# Reading a minibinder's interface with a recombinase domain

Our target is a protein from Staphylococcaceae that contains a resolvase/invertase-type recombinase catalytic domain. The site we are looking at is mostly helical, with a short strand and some loop residues, and it mixes aromatic and aliphatic side chains with several acidic ones.

Here is the target: MIIMKTAAIYLNEGNESQFGVSIEEQLDILTKIAKEKGYRIEKVYIDIEEHFITGYYPKLNELNSKIYNSDYDLVLFYKSFNMFHEIYDYLKQIEFCINSHVDVYSHMEFIDSTAGSEGFKFIHGLIATDDCL

And here is our starting minibinder, 93 residues long: GRLQVLKDVAAKLTKKEKEQMRKALQEQKADQNKKVLEMLLKKAKEVEAEDPKLKESAKAIAEEIKKLIREDPASQDAMFFINLVVNLAEMQQ

Backbone model:
């Protein structure tokens, strides 16, 4: 039996209202990328609202629990910068995936850990040289 | 540290320079990215000269920019770096 690598997709409705990219378009793009990379999509996580003040993303929180347990081989994001109050928190999210042995793809941020890890050495260096603020 | 250098570089961007960077991100062409990276390199060297606390971190950022120019200005690493700086500039506004 061939064990196929699994992926999870995260979508956020805020990208539709702010940038004109429907949930369907986000899913189509990320599904194509996951399939081209040879991953089976196991689950799609959708947060229906982005709330800047609260930063409350219940499906992202659920996904992060799965990432912590290494339950997926890859997680795909369409656009992630606008989900965080500070860029440092976004960089920590990427590092969290890598440290959990989960590859990360973020379409609009041009992140793809499956293509190699040179960019993640740079992110790791940014975090290591700046104390958590 | 290095992230503060990038924040300081982002703070040095004019409105016209931000537009140049967004156009480069949209078109994803090596020659446009190289011009952007060279402009960012100049600003990183300014931070190195202006802030003794950040001198070593600014030097490290300048070397990383030189590496991106040498290896592949159209790479995902180069695109990520340019996009990171633009987003830092917008978060500071």

The binder's first helix lies against target I87, Y88, L126 and D130. Its fifth helix runs past target F110, F122, F81 and I87. Every structure here is computed, and the effect of each edit is inferred from those predictions rather than measured. We compare each mutant with the baseline, meaning the best design so far.

## 1. K to E at position 29

We begin in a binder loop, reversing the charge of K29, which has no steady contact with the target. Adding this edit should make binding far weaker, by prediction. The mutant cannot be placed on the target with confidence. A new negative charge might be unwelcome near an acidic surface, but the contacts don't explain the loss.

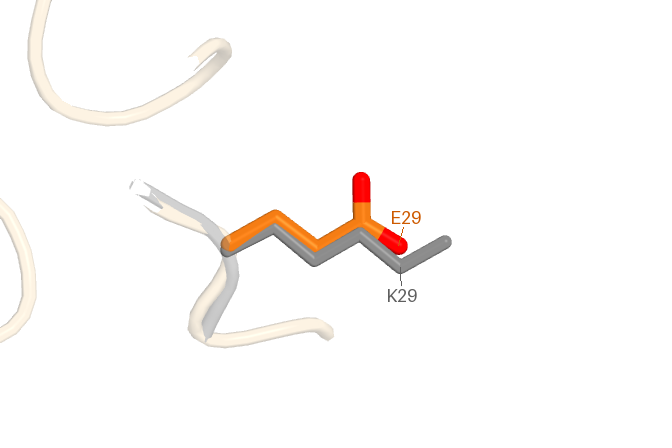
K to E at position 29, laid onto the earlier design's pose, with the old side chain gray and the new one orange; target residues, blue in these close-ups, are too distant to appear. Dashes in these pictures mark polar contacts in a single prediction; the discussion ignores those that don't recur across predictions.

## 2. L to R at position 3

Binder L3, in the first helix, nestles among target I87, Y88, L91 and D130, and its backbone hydrogen-bonds to D130. Arginine here is expected to lower affinity sharply. No reliable arrangement of the complex emerges, probably because a largely nonpolar pocket cannot compensate for taking a charged group out of water.

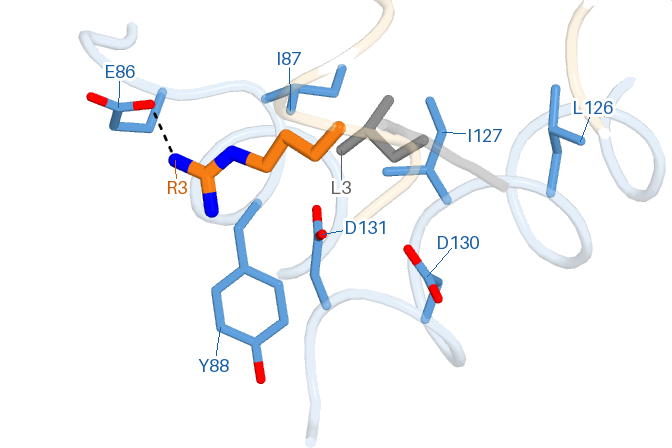
L to R at position 3, with target E86, I87, Y88, L126, I127, D130 and D131.

## 3. N to F at position 83

In the fifth helix, binder N83 rests against F110 on the target's strand. Our predicted summary for phenylalanine here: a neutral change. The ring keeps that contact and also reaches target F81 and E109. Notice that touching more residues need not improve a design. We keep asparagine.

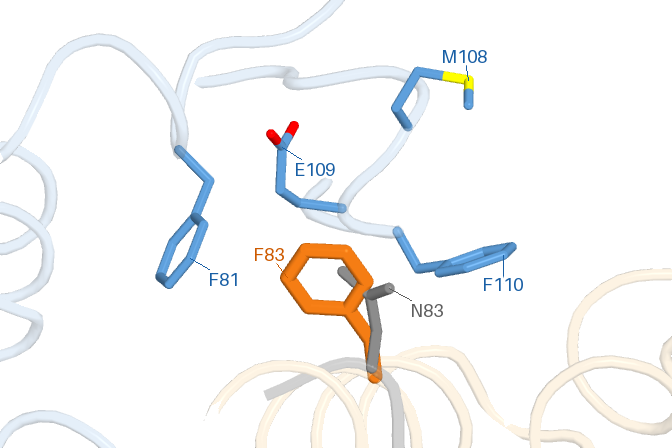
N to F at position 83, with target F81, M108, E109 and F110.

## 4. L to F at position 6

Back in the first helix, binder L6 leans on target L126. With phenylalanine, the predicted affinity probably sinks below the baseline. The binder's placement becomes uncertain. Both side chains are hydrophobic, so the likely issue is shape: a broad, rigid ring may not fit where leucine does.

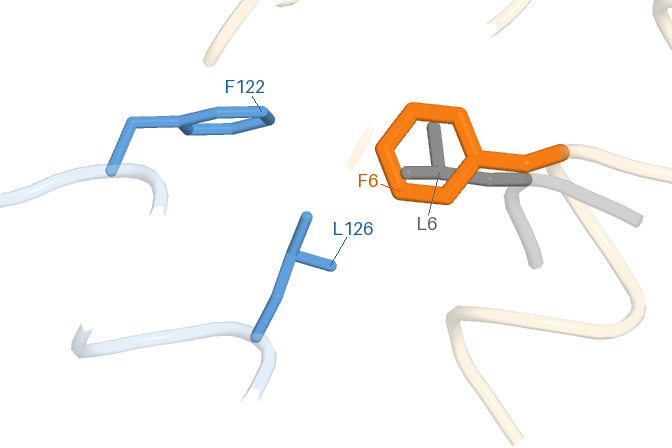
L to F at position 6, with target F122 and L126.

## 5. L to Q at position 88

Binder L88, late in the fifth helix, touches target I87. The glutamine mutant is predicted to be a stronger binder than the baseline, and we carry it forward. Q88 still touches target I87. Elsewhere, binder G1 gains a backbone hydrogen bond to target D131, while binder I61 leaves target F122. Perhaps an amide suits a partly exposed position, though small adjustments across the interface could matter as much.

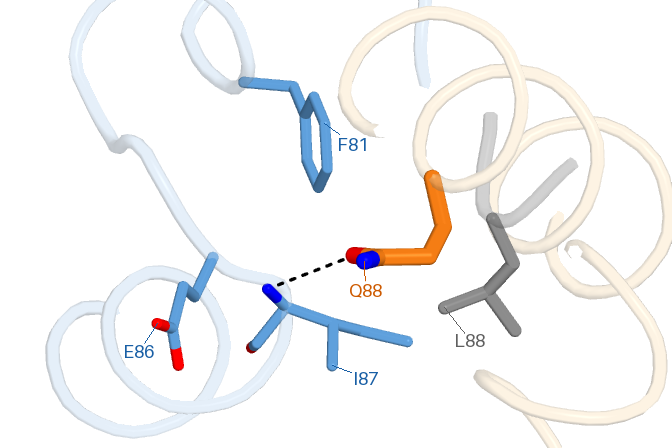
L to Q at position 88, with target F81, E86 and I87.

## 6. N to Y at position 87

Next door, binder N87 sits against target F81. The computed effect of tyrosine on binding is severely detrimental. You might imagine two aromatic rings pairing up, but we get no dependable complex. There may simply be too little room for so large a side chain.

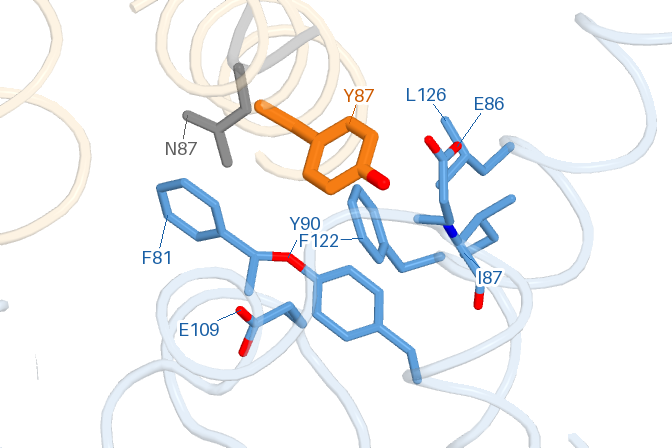
N to Y at position 87, with target residues including F81, E86, I87 and Y90.

## 7. L to G at position 84

Binder L84, also in the fifth helix, contacts both F81 and I87 of the target. Putting glycine here should make the modelled binding much weaker. The mutant finds no convincing position on the target. Glycine removes the hydrophobic side chain and tends to destabilize helices, and either could account for the loss.

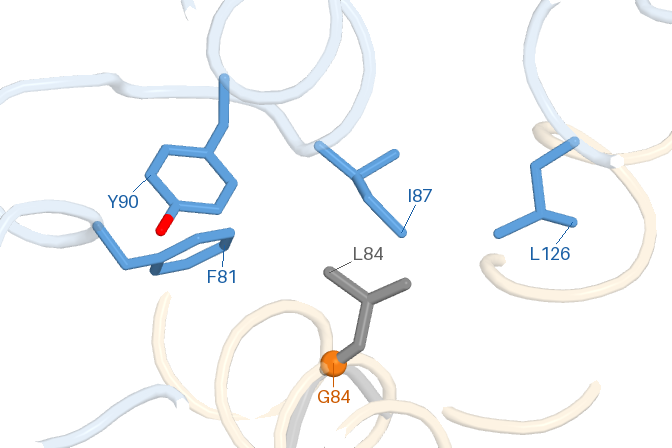
L to G at position 84, laid onto the earlier design's pose, with target F81, I87, Y90 and L126.

## 8. F to R at position 81

Now take the binder's own F81, which meets the ring of target F122. Arginine in its place is expected to lower affinity greatly. We have no trustworthy structure to inspect, but the edit likely trades a good nonpolar contact for a charge that is costly to bury.

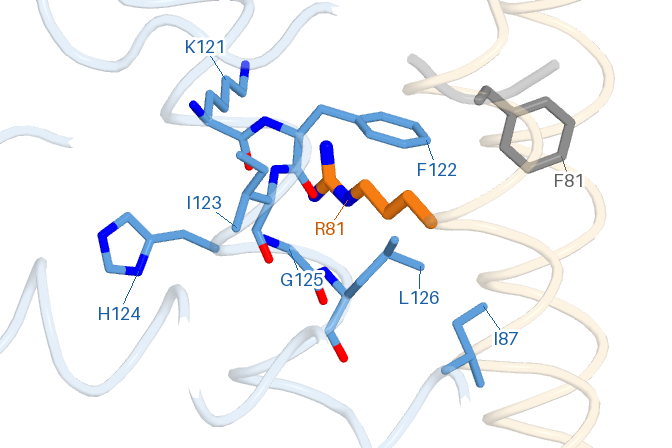
F to R at position 81, laid onto the earlier design's pose, with target I87 and K121 through L126.

## 9. K to E at position 35

Binder K35 lies in the third helix and makes no lasting contact with the target. The summary for glutamate here: a neutral change in predicted binding. E35 also stays clear of the target, which may be why it is tolerated. Binder D77 loses its contacts with target E118 and G119 at no apparent cost. The baseline stands.

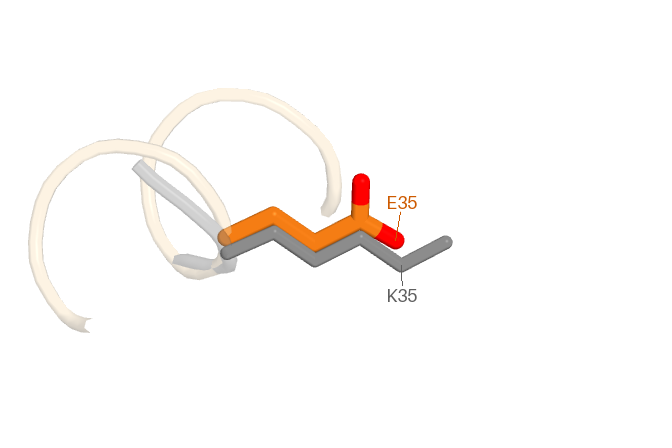
K to E at position 35, with no target residue near enough to draw.

## 10. R to I at position 2

At the start of the first helix, binder R2 lies against target T129 and hydrogen-bonds to it. The isoleucine mutant's computed affinity probably stays level with the baseline. I2 touches target L126 and D130, with a backbone hydrogen bond to D130. Meanwhile binder G1, L3 and L6 lose contacts with target D131, D130 and L126, respectively. Gains and losses may cancel, and we keep arginine.

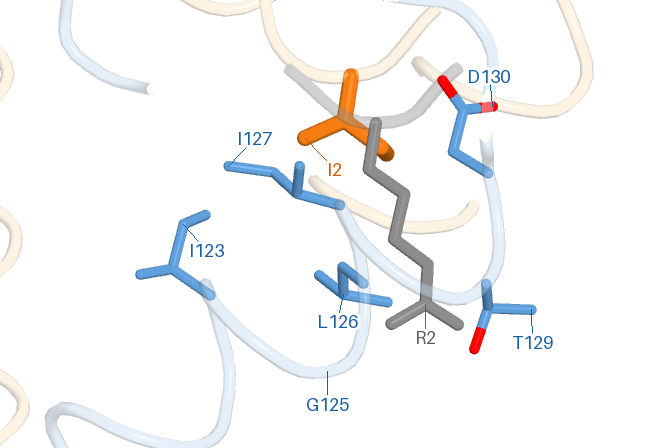
R to I at position 2, with target residues including G125, L126, T129 and D130.

## 11. D to L at position 77

Binder D77, early in the fifth helix, touches target E118 and hydrogen-bonds to the backbone of target G119. The leucine mutant is modelled as a stronger binder, and it becomes our baseline. L77 settles against target F122. Binder L84 also gains target Y90, while binder Q28 loses its packing against target F110. Plausibly, covering an aromatic ring is worth more than the old hydrogen bond, especially as that bond held one acid beside another.

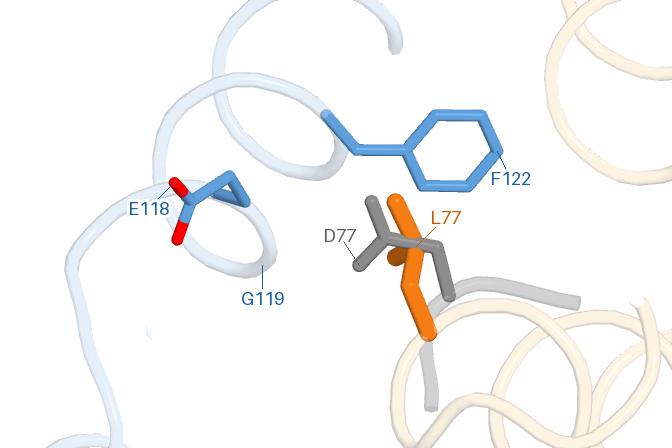
D to L at position 77, with target E118, G119 and F122.

## 12. L to Q at position 3

We return to binder L3, now surrounded by target I87, Y88, L126 and D130. The predicted effect of glutamine is strongly detrimental. Of those partners, Q3 keeps only Y88. Binder L6 and Q88 pick up target I87, and binder L84 loses target Y90. With the arginine mutant, this suggests that the pocket needs a nonpolar occupant, since even an uncharged polar one fares badly.

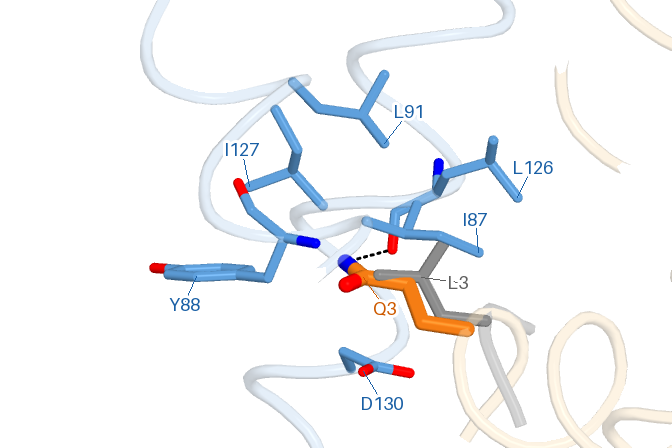
L to Q at position 3, with target I87, Y88, L91, L126, I127 and D130.

## 13. S to D at position 57

Binder S57, in the fourth helix, has no regular partner on the target. Adding aspartate here should make predicted binding tighter, so this edit joins the baseline. D57 only grazes target T129. That is too little to explain the gain, and any effect on the binder's own helix remains a guess.

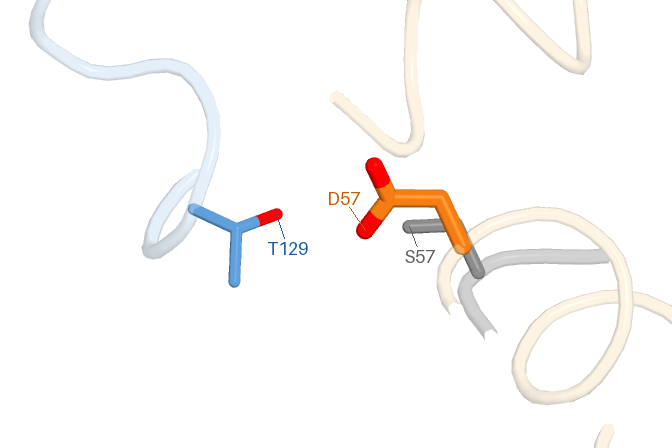
S to D at position 57, with target T129.

## 14. N to S at position 83

Binder N83 still rests on target F110. Serine here is expected to leave affinity about intact. S83 touches target E109 instead, binder Q28 regains target F110, and binder N87 hydrogen-bonds to target K79. With both a larger and a smaller side chain tolerated, position 83 looks permissive. Asparagine stays.

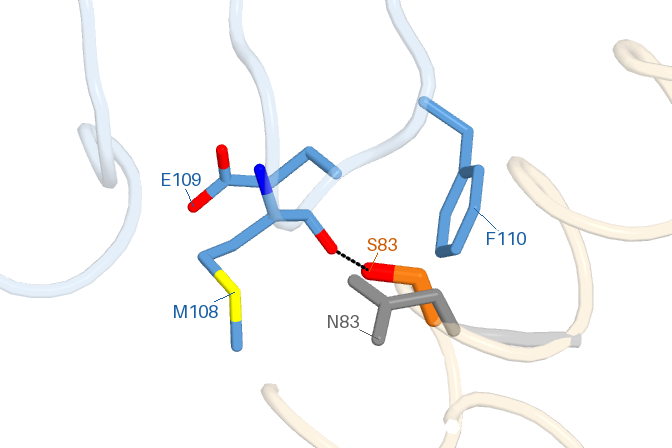
N to S at position 83, with target M108, E109 and F110.

## 15. R to Y at position 2

In the current baseline, binder R2 hydrogen-bonds to the backbone of target G125. The tyrosine mutant's modelled affinity probably sinks far below the baseline. Y2 lies across target G125, L126 and T129, with a backbone hydrogen bond to T129, and binder N83 gains a bond to the backbone of target M108. Losing arginine's bond to G125 may matter, but the contacts hardly explain so large a drop.

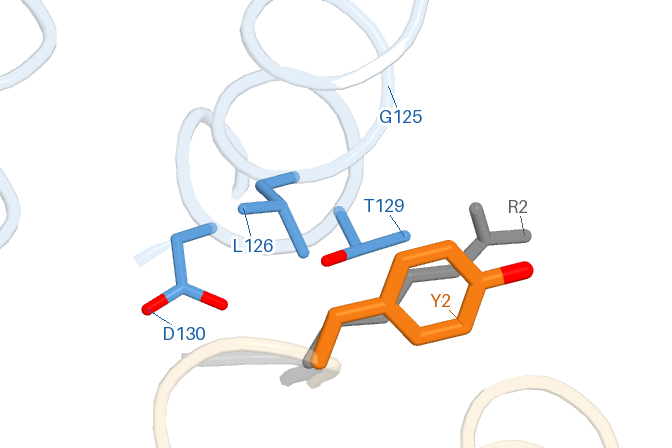
R to Y at position 2, with target G125, L126, T129 and D130.

## 16. M to R at position 91

Near the end of the fifth helix, binder M91 contacts target F81 and H85. The arginine mutant is a stronger binder by prediction, and we adopt it. R91 keeps both contacts and adds hydrogen bonds to the backbone of target F81, F84 and H85. Its long stem likely does methionine's job, while its guanidinium tip offers donors to the carbonyls where the target's helix gives way to a loop.

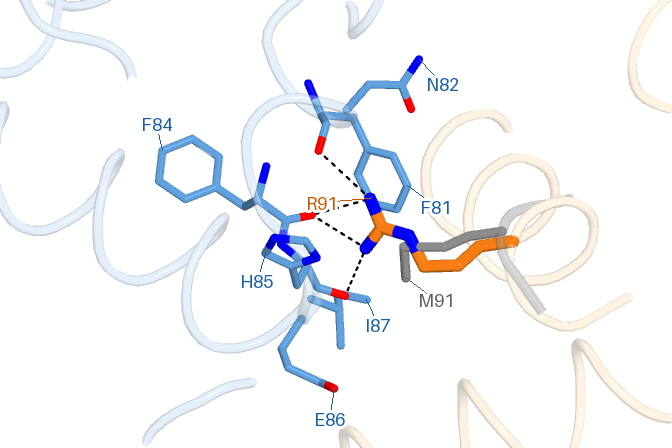
M to R at position 91, with target F81, N82, F84, H85, E86 and I87.

## 17. R to V at position 2

Binder R2 now bonds to the backbone of target G125, touches target L126 and makes a backbone hydrogen bond to target T129. The computed effect of valine is detrimental. V2 simply rests on T129. Binder L6 loses target L126, although binder Q88 gains target I87. Valine is probably too short to replace arginine's contacts. Remember that the longer isoleucine reaches L126 and is tolerated, though in an earlier baseline without the G125 bond.

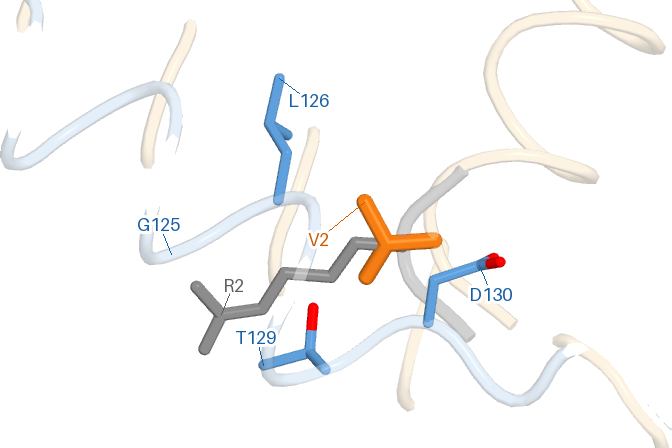
R to V at position 2, with target G125, L126, T129 and D130.

## 18. Q to I at position 28

Binder Q28 sits in a loop and just brushes target F110. For isoleucine here, the predicted summary is a large setback. The complex can no longer be modelled with confidence, which so faint a contact doesn't explain. Since the edit at neighboring position 29 also fares badly, this loop may help to shape or position the binder.

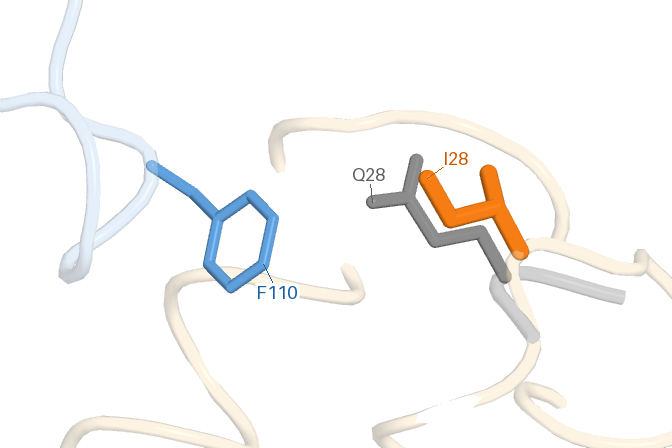
Q to I at position 28, laid onto the earlier design's pose, with target F110.

## 19. L to Q at position 6

Binder L6 still leans on target L126. Glutamine here is expected to make binding far weaker. Q6 only skims target I87, and the binder shifts: its R2 loses the bond to target G125, its L3 leaves target L126, and its R91 no longer lies against target H85. Alongside the phenylalanine mutant, this suggests that both leucine's shape and its nonpolar character help seat the first helix.

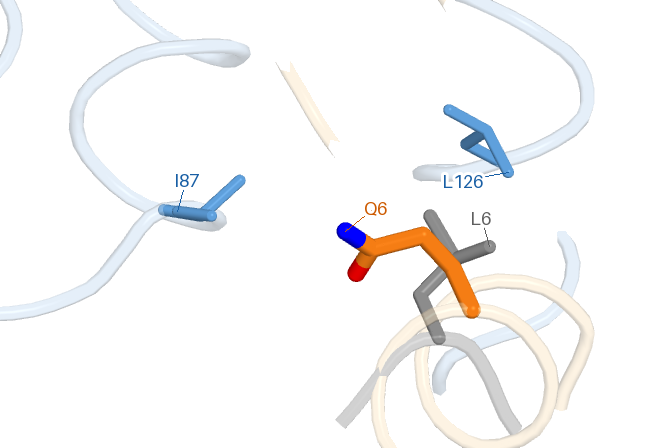
L to Q at position 6, with target I87 and L126.

## What this target wants from a binder

Our best design is mutant 16, predicted to bind far better than the start. It carries S to D at position 57, D to L at position 77, L to Q at position 88 and M to R at position 91, and its interface is modelled with confidence.

Here is its sequence: GRLQVLKDVAAKLTKKEKEQMRKALQEQKADQNKKVLEMLLKKAKEVEAEDPKLKEDAKAIAEEIKKLIREDPASQLAMFFINLVVNQAERQQ

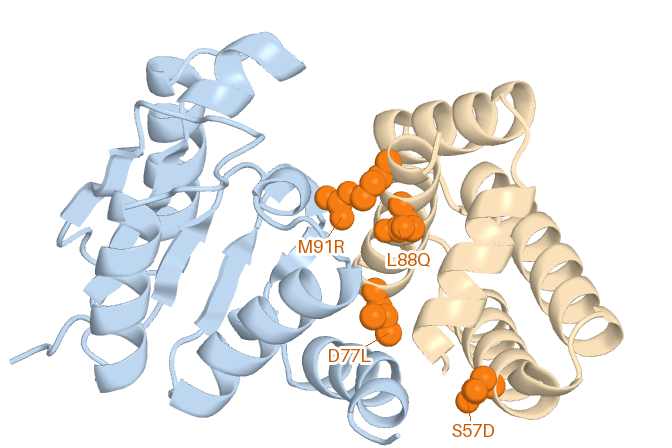
The whole final complex, with the target pale blue, the binder pale orange and the side chains that differ from the start as orange spheres.

The predictions favor a hydrophobic center built from the binder's first and fifth helices. Binder L3 fits among target I87, Y88 and L126, with binder L6 beside it on L126. Binder L77, F80 and F81 gather around target F122, and binder L84 spans target F81, I87 and Y90. Binder L25, Q76 and M79 cover target F110, although these positions, like F80, go untested.

Around that center, the predictions favor long side chains that can hydrogen-bond to the target's backbone, as binder R2 and R91 do. They also prefer glutamine at binder position 88 and aspartate at 57, for less clear reasons, and they leave some freedom at 83.

They argue against polar or charged replacements at binder positions 3, 6 and 81, glycine at 84, aromatic rings at 2, 6 and 87, and valine at 2. And they suggest care with the binder's loop at 28 and 29, where residues that scarcely meet the target can still be costly to change.